The target is a phage regulatory CII family protein from Pseudomonas syringae group genomosp. 2, and the sequence used, possibly one domain of it, is: MAEEFGCDVVARQRPAPKPLLAALAHLAAESGDVKRLIYDATLDNHISQHEKAQGEKAIQEAIDSLQVLRESLRAA
The starting binder, an 89-residue minibinder, is: SSSESEEEIREKFEKRNRELVSVFRELAEKISGLDPELAKKLEKLAEGIEKEVIGPVSALADRDSDVIGLLAKVLKEIDKLEEAVKKLS

Predicted structure:
Amino acid sequence: MAEEFGCDVVARQRPAPKPLLAALAHLAAESGDVKRLIYDATLDNHISQHEKAQGEKAIQEAIDSLQVLRESLRAA
Amino acid sequence: SSSESEEEIREKFEKRNRELVSVFRELAEKISGLDPELAKKLEKLAEGIEKEVIGPVSALADRDSDVIGLLAKVLKEIDKLEEAVKKLS
């Protein structure tokens, strides 16, 4: 009875696993976006506030995708 | 039956991800003087790919041939991205 409270794991700390293809494809896509955004931001030796916000969001989404992949590998 | 063996696909996956890690570390170094916090996050991503993706995915592929097919699909996505960047240059 009391053990049922421990089954509701909040995904913010450990995201739910995904099918491995989906996790790998998503990481690849997010990594490509990071590469493109950061490279473009370095071209004029200056990072605008908009580019900084875009870069931070892209990197965080890629890091989140990596955490999903890590959990998906554990579940496999 | 395919044009690439399972071992070749696994090695290509490892190589492409090591190259990506190298690119991310280069970019982190370039932006470190402009935005050190952004550079730190990019280095964290590079380290995660290096330590938590390359080895563990390769070990899984050794035990499950279905994973090889998934790696081949991921490599095609990486190739599409590289081709699109090349056309912009």
């Amino acid at each position: 009875m009391a053990e049922e409270f421990g089954c509701d794991v909040v995904a913010r700390q450990r995201p739910a696993p995904k099918p491995l293809l989906a996790a790998l494809a998503h990481l690849a896509a997010e990594s490509g976006d990071v590469k493109r955004l950061i490279y473009d931001a370095t071209l004029d030796n200056h990072i605008s506030q908009h580019e900084k916000a875009q870069g931070e969001k892209a990197i965080q989404e890629a890091i989140d995708s990596l955490q999903v992949l890590r959990e998906s590998l554990r579940a496999a | 039956s395919s044009s690439e063996s399972e071992e070749e696909i696994r090695e290509k996956f490892e190589k492409r991800n090591r190259e990506l890690v190298s690119v991310f570390r280069e970019l982190a170094e370039k932006i470190s003087g402009l935005d050190p916090e952004l550079a730190k996050k990019l280095e964290k991503l590079a380290e995660g790919i290096e330590k938590e993706v390359i080895g563990p995915v390769s070990a899984l592929a050794d035990r499950d041939s279905d994973v090889i097919g998934l790696l081949a699909k991921v490599l095609k996505e990486i190739d599409k991205l590289e081709e699109a960047v090349k056309k912009l240059s």

Every structure and every binding outcome described here was computed, not measured at the bench.

## Variant 1: V74L

The V74L variant showed much poorer predicted binding than the starting design, which stayed on as the template. Val74 sits on the binder's third helix, where it rested against the target's Leu24. With leucine there, the model could no longer place the side chain with any certainty. Both residues are greasy, so polarity can't be the issue. Leucine is slightly larger, and my inference is that this spot has little room for extra bulk.

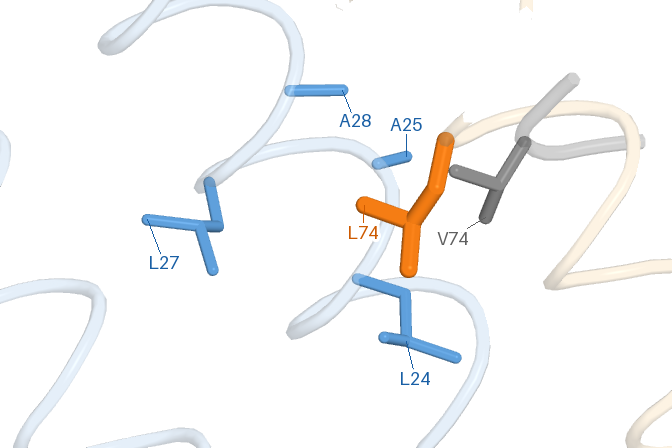
V74L laid onto the earlier design's pose, with the old side chain in gray, the new one in orange and the target's Leu24, Ala25, Leu27 and Ala28 in blue. The close-ups each come from a single predicted structure, whose polar contacts are dashed; the description keeps to bonds found in a majority of the models.

## Variant 2: F24I/L38K

If F24I/L38K were engineered into this binder, the target would be expected to find it a far looser partner. The template was kept. Phe24, on the first helix, had lain against the target's Ser31, Val34 and Lys35. Leu38, on the second, had touched the target's Ile38, Gly55, Glu56 and Ile59. Neither new side chain could be placed reliably. Lysine brings a charge to a spot lined partly by greasy isoleucines, a likely problem, but the pair can't be split into separate effects.

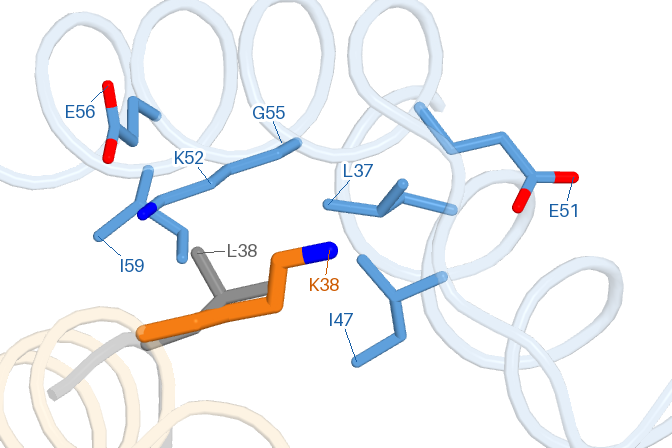
L38K, shown with target residues including Ile47, Lys52, Gly55, Glu56 and Ile59.

## Variant 3: S65P/L81I

For the S65P/L81I variant, the predicted strength of binding grew, and it became the new template. Both positions are on the binder's third helix. Residue 65 had no lasting contact with the target either before or after the replacement. Leu81 had only grazed the target's Ala28, while Ile81 settled firmly against it. That fuller greasy contact may have helped, but since the two replacements came together, S65P could have contributed too.

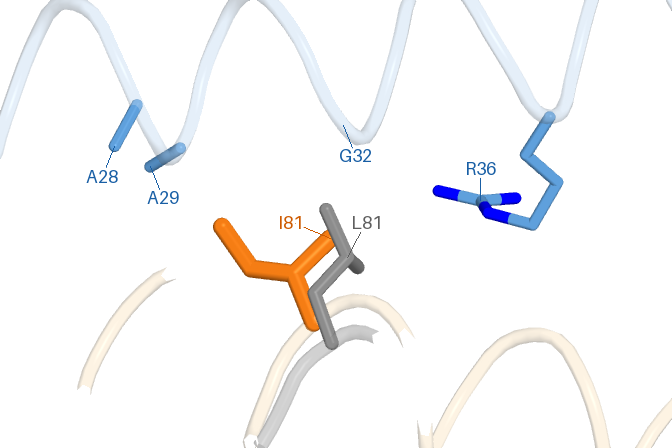
L81I, shown with the target's Ala28, Ala29, Gly32 and Arg36.

## Variant 4: K41L/V74I

Should K41L/V74I be adopted, the target would be held more weakly, according to the prediction, so the template didn't change. Lys41, on the second helix, had rested against the target's Ile59; Leu41 touched Glu56 as well. On the third helix, Val74 had met the target's Leu24, and Ile74 reached Ala25 too. Both new side chains touched more of the target, so the contacts don't explain the loss, and nothing here shows which replacement caused it.

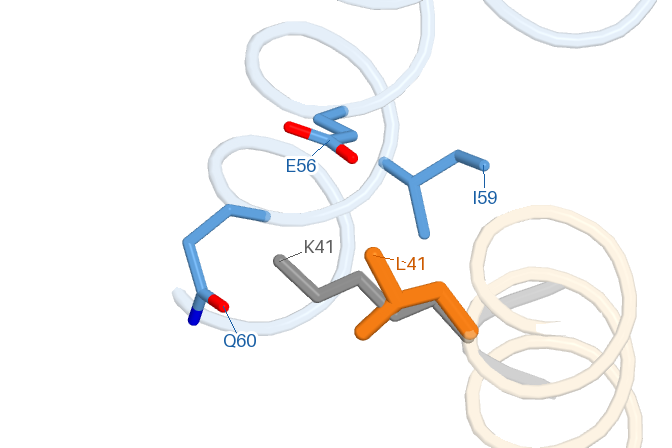
K41L, shown with the target's Glu56, Ile59 and Gln60.

## Variant 5: L34N/V57F

Here's my read on L34N/V57F: probably a large loss in affinity, going by the prediction. The template stayed in place. Leu34, near the end of the first helix, had been in contact with the target's Asn45 and Ile47. Val57, on the second helix, had sat against the target's Leu73. The model lost confidence in where both new side chains belonged. Asparagine is polar and a poor match for Ile47, which may be part of the story, but the much larger phenylalanine at 57 arrived in the same variant.

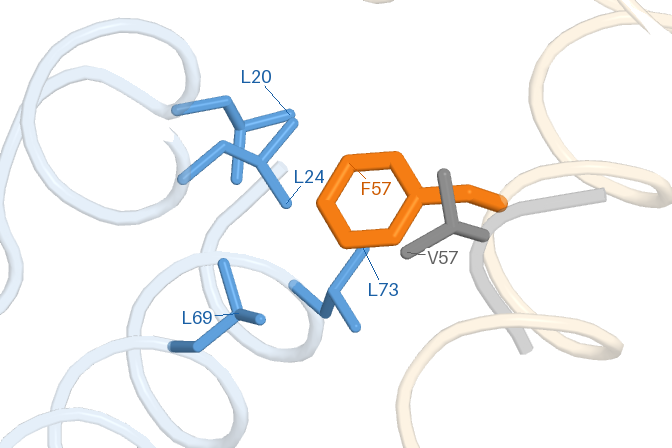
V57F, shown with the target's Leu20, Leu24, Leu69 and Leu73.

## Variant 6: L20N/S89Q

The L20N/S89Q variant showed better predicted binding and took over as the template. Leu20, on the first helix, had touched the target's Ser31. Asn20 instead formed a hydrogen bond to the target's Lys35, a reasonable gain where the neighbors are polar. Residue 89, in the loop at the binder's tail, had no lasting contact with the target either way. Elsewhere, the binder's Lys41 picked up contacts with the target's Gln60 and Ile63, and Ile78 met Ala28. The asparagine is a plausible source of the gain, though not an isolated one.

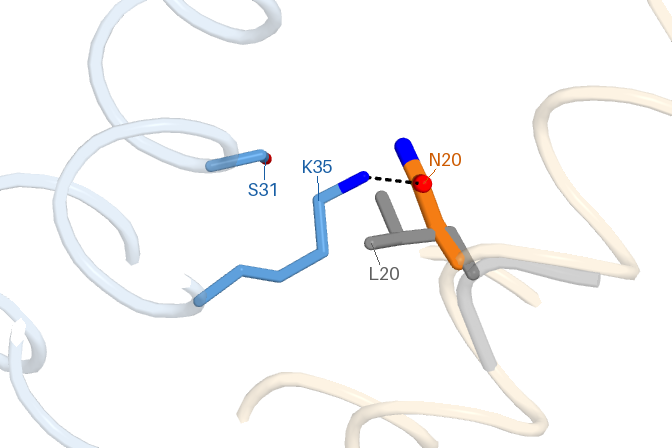
L20N, shown with the target's Ser31 and Lys35.

## Variant 7: K73E

If K73E were engineered into this binder, the target would be expected to find it a tighter partner. It became the new template. Lys73, on the third helix, had lain along the target's Leu21, and Glu73 only brushed it. The change reversed the charge, yet the contacts at this position shrank, so they don't account for the gain. Farther off, the binder's Leu88 and Gln89 gained contacts with the target's Arg36 and Tyr39, while Leu27 lost Tyr39 and Ile78 lost Ala28. The replacement was made alone, so the predicted improvement belongs to it even without a clear reason.

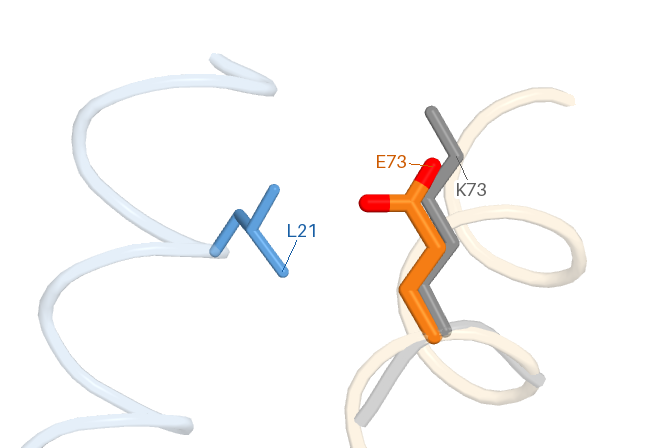
K73E, shown with the target's Leu21.

## Variant 8: F13P/L38F

For the F13P/L38F variant, the predicted strength of binding shrank sharply, and the template was retained. Phe13, on the first helix, had made only slight contact with the target's Leu24. Leu38, on the second, was in touch with the target's Ile38, Gly55, Glu56 and Ile59. Neither replacement could be placed with confidence. Phenylalanine is greasy like leucine but bulkier, so size may be what hurt at 38. F13P could also have done damage of its own.

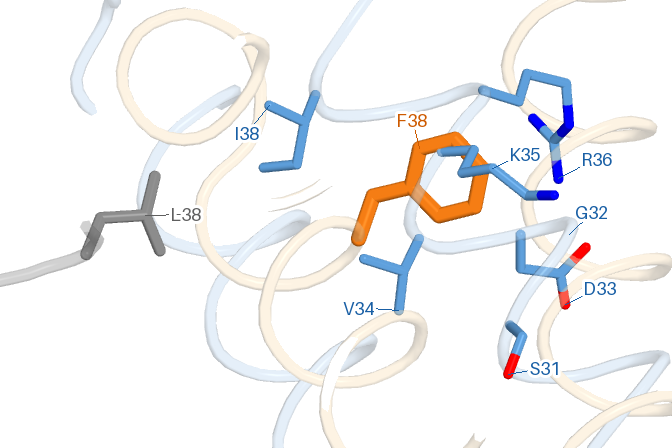
L38F laid onto the earlier design's pose, with target residues including Val34, Lys35, Arg36 and Ile38.

## Variant 9: L38Q/K44Q

Should L38Q/K44Q be adopted, the target would be held far more weakly, by the model's estimate. The template carried on. Both residues are on the second helix. Gln38 kept contact with the target's Gly55 and Ile59, and its side chain gained a hydrogen bond to the backbone of Lys52, but it no longer touched Ile38 or Glu56. Gln44 made only light contact with Ile63, where Lys44 had been firmly against it. The binder's Ile31 and Leu34 also lost the target's Ile47, and Asp35 lost its salt bridge with Lys52. Putting a polar group in a largely greasy spot probably cost more than one hydrogen bond returned, though K44Q may share the blame.

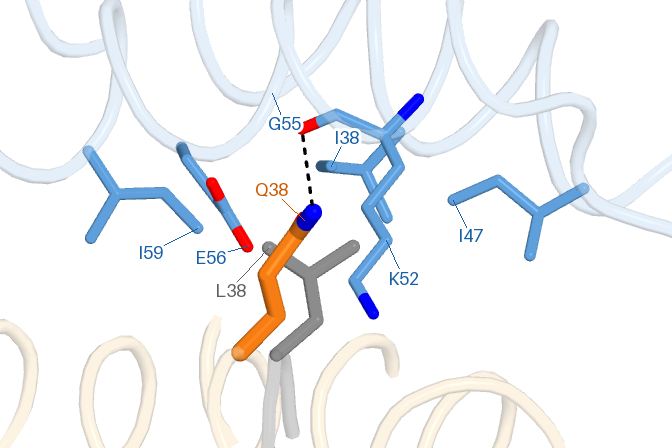
L38Q, shown with the target's Ile38, Ile47, Lys52, Gly55, Glu56 and Ile59.

## Variant 10: V53A

Here's my read on V53A: probably a loss in affinity, as predicted, and the template was left alone. Val53, on the second helix, had sat against the target's Leu69. Ala53 made only faint contact with Leu27, Leu66 and Leu69. The binder's Lys41 also lost its contact with the target's Ile63. Alanine is smaller, so it likely filled the space among these leucines less well. With a single replacement, the predicted loss can be traced to this position.

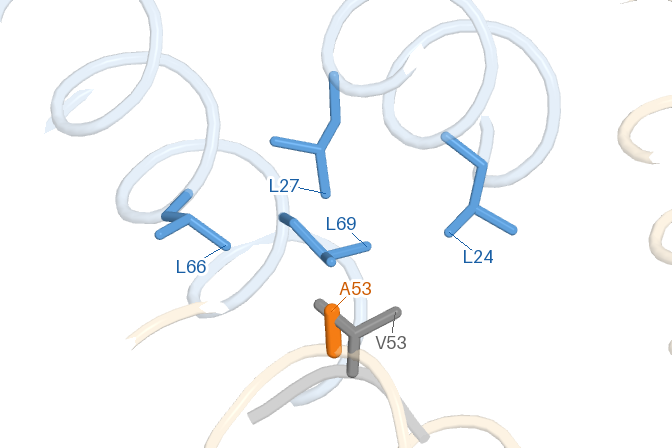
V53A, shown with the target's Leu24, Leu27, Leu66 and Leu69.

## Variant 11: I49L/V74I

The I49L/V74I variant showed poorer predicted binding, and the template held its place. On the second helix, Ile49 had touched the target's Leu66, while Leu49 met Leu27 instead. On the third, Ile74 kept Leu24 and added Ala25. Lys41 of the binder lost its hydrogen bond to the target's Gln60, along with its contacts there and at Ile63. Those losses fit a weaker interface, but they can't be pinned on either replacement.

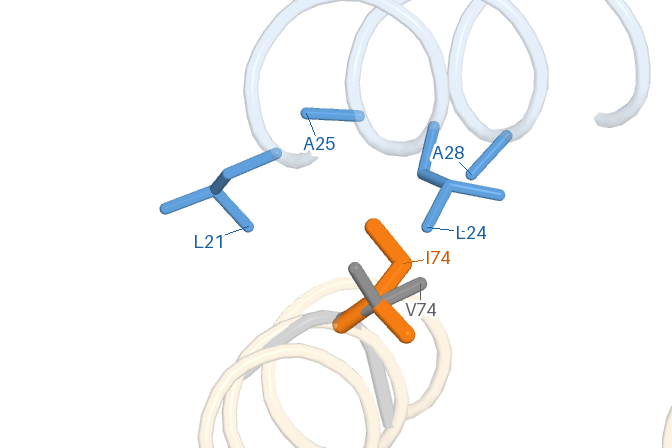
V74I, shown with the target's Leu21, Leu24, Ala25 and Ala28.

## Variant 12: F24W/I49F

If F24W/I49F were engineered into this binder, the target would be expected to find it a far looser partner. The template was unchanged. Trp24, on the first helix, touched the same target residues as Phe24 had: Ser31, Val34 and Lys35. Phe49, on the second, kept Leu66 and added Leu27. The binder's Lys41 gave up Gln60 and Ile63 but formed a salt bridge with the target's Glu56. The contacts alone don't explain so large a drop. Both new side chains are bulkier, so crowding is a possible cause.

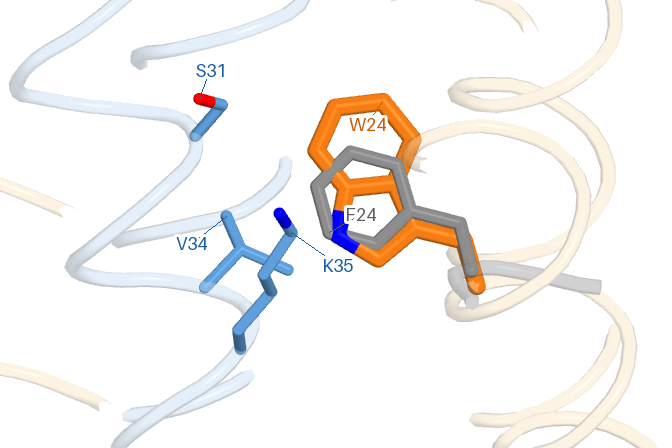
F24W, shown with the target's Ser31, Val34 and Lys35.

## Variant 13: L34Q/V74R

For the L34Q/V74R variant, the predicted strength of binding shrank by a wide margin, leaving the template as it was. Leu34, on the first helix, had touched the target's Asn45 and Ile47, and Val74, on the third, had touched Leu24. Neither new side chain settled into a reliable position. Both replacements swapped a greasy side chain for a polar or charged one beside a greasy target residue, which probably suits neither site. Their separate shares remain unknown.

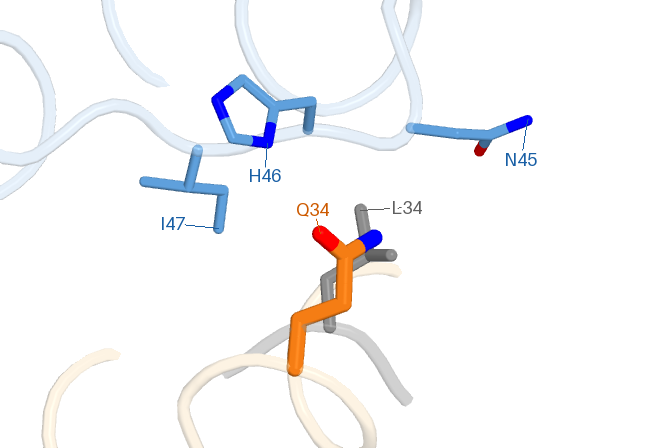
L34Q, shown with the target's Asn45, His46 and Ile47.

## Variant 14: E37P

Should E37P be adopted, the target would be held about equally tightly, according to the prediction, so the template was not replaced. Glu37, on the second helix, had only skimmed the target's Lys52, and Pro37 had no lasting contact at all. The binder's Gln89 also lost its contact with the target's Tyr39. Opposite charges might suggest a useful pairing between Glu37 and Lys52, but the contact was so slight that there was probably little to lose.

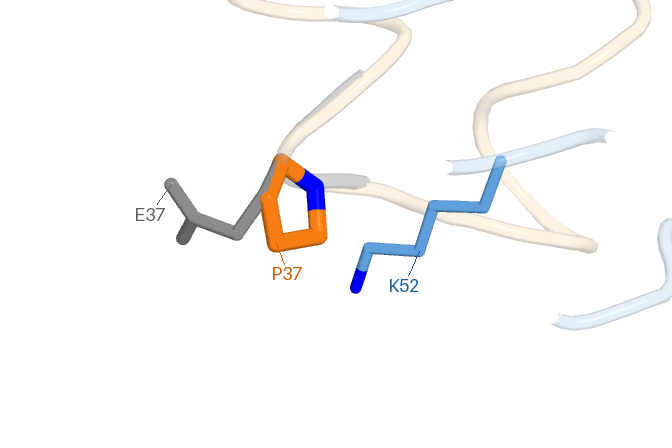
E37P, shown with the target's Lys52.

## Variant 15: L45I/I78W

Here's my read on L45I/I78W: probably a loss in affinity, on the model's evidence. The template was kept. Leu45, on the second helix, had touched the target's Val34, Ile59, Ala62, Ile63 and Leu66, whereas Ile45 held only Ile59 and Ala62. On the third helix, Trp78 pressed against Ala28, which Ile78 had merely grazed. The binder's Lys41 also lost its hold on the target's Gln60. The shrunken greasy contact at 45 is a likely contributor, but the bulky tryptophan can't be ruled out.

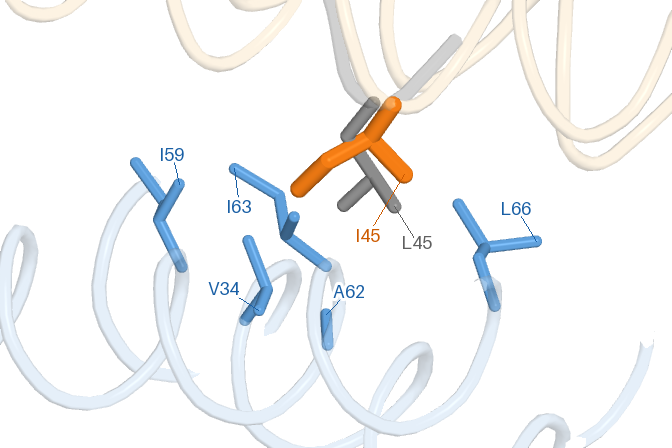
L45I, shown with the target's Val34, Ile59, Ala62, Ile63 and Leu66.

## Variant 16: L27Q

The L27Q variant showed essentially unchanged predicted binding, and the template remained. Leu27, on the first helix, had rested on the target's Ile38. Gln27 kept that contact, and its side chain added a hydrogen bond to the backbone of the target's Lys35. In exchange, the binder's Ile31 and Leu38 lost contact with Ile38, and Asp35 lost its salt bridge with Lys52. The new polar contact may have offset those losses.

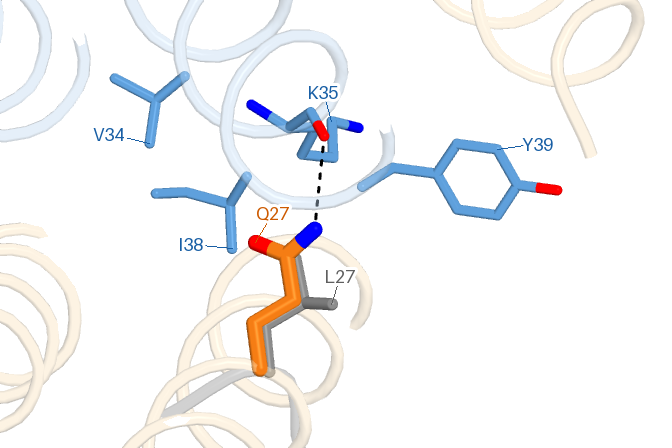
L27Q, shown with the target's Val34, Lys35, Ile38 and Tyr39.

## Variant 17: E52Q

If E52Q were engineered into this binder, the target would be expected to find it much the same partner as before. The template stood. Glu52, on the second helix, had formed a salt bridge with the target's Arg70. Gln52, similar in size but uncharged, made only light contact with Leu66, Gln67, Arg70 and Leu73. Gln89 of the binder also lost the target's Tyr39. The salt bridge apparently added little to the predicted binding.

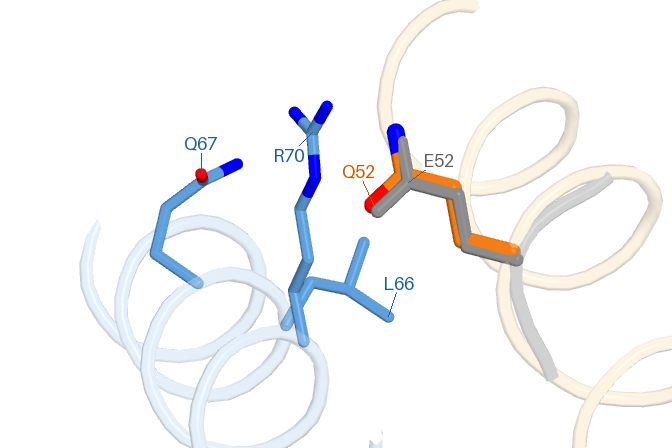
E52Q, shown with the target's Leu66, Gln67 and Arg70.

## The final design

The best design overall was the template reached with K73E. It carries L20N, S65P, K73E, L81I and S89Q, and was predicted to bind far more tightly than the starting binder. Its sequence is: SSSESEEEIREKFEKRNRENVSVFRELAEKISGLDPELAKKLEKLAEGIEKEVIGPVSALADRDPDVIGLLAEVLKEIDKIEEAVKKLQ

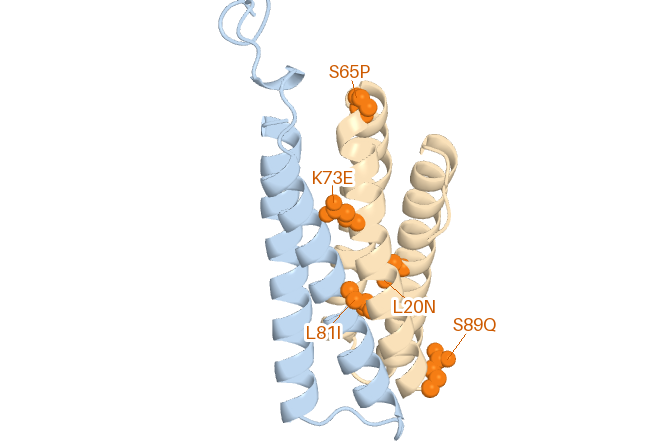
The whole final complex, with the target in pale blue, the binder in pale orange and the side chains that differ from the start as orange spheres.

## What this target wants from a binder

The predictions favor a greasy core built from the binder's first two helices, with the third helix closing over the target's Leu24 and Ala28. Leu38 looks most demanding. Lysine, phenylalanine and glutamine there all came with large predicted losses, so a medium-sized greasy side chain seems best, though each was tested alongside another replacement. Leu34 likewise appears to need a greasy side chain beside the target's Ile47, since both polar replacements fared badly, again in pairs.

Size matters as well as greasiness. V74L alone was far worse and V53A alone was worse, so the predictions favor valine at both positions: nothing larger at 74, nothing as small as alanine at 53. Phe24 is best kept, as are Leu45, Ile49 and Lys41, but the evidence for these comes only from paired replacements.

There is more freedom in the polar contacts. Asparagine at 20, near the target's Lys35, and isoleucine at 81, against Ala28, both arrived in improved pairs. Glutamate at 73 helped on its own, for reasons the contacts leave open. Positions 27, 37 and 52 each accepted a replacement with little predicted change.

What to avoid, then, is polar or charged groups at 34 and 38, extra bulk at 74, and the assumption that more contacts mean tighter binding. Several variants touched as much of the target or more at the replaced positions and were still predicted to bind less well.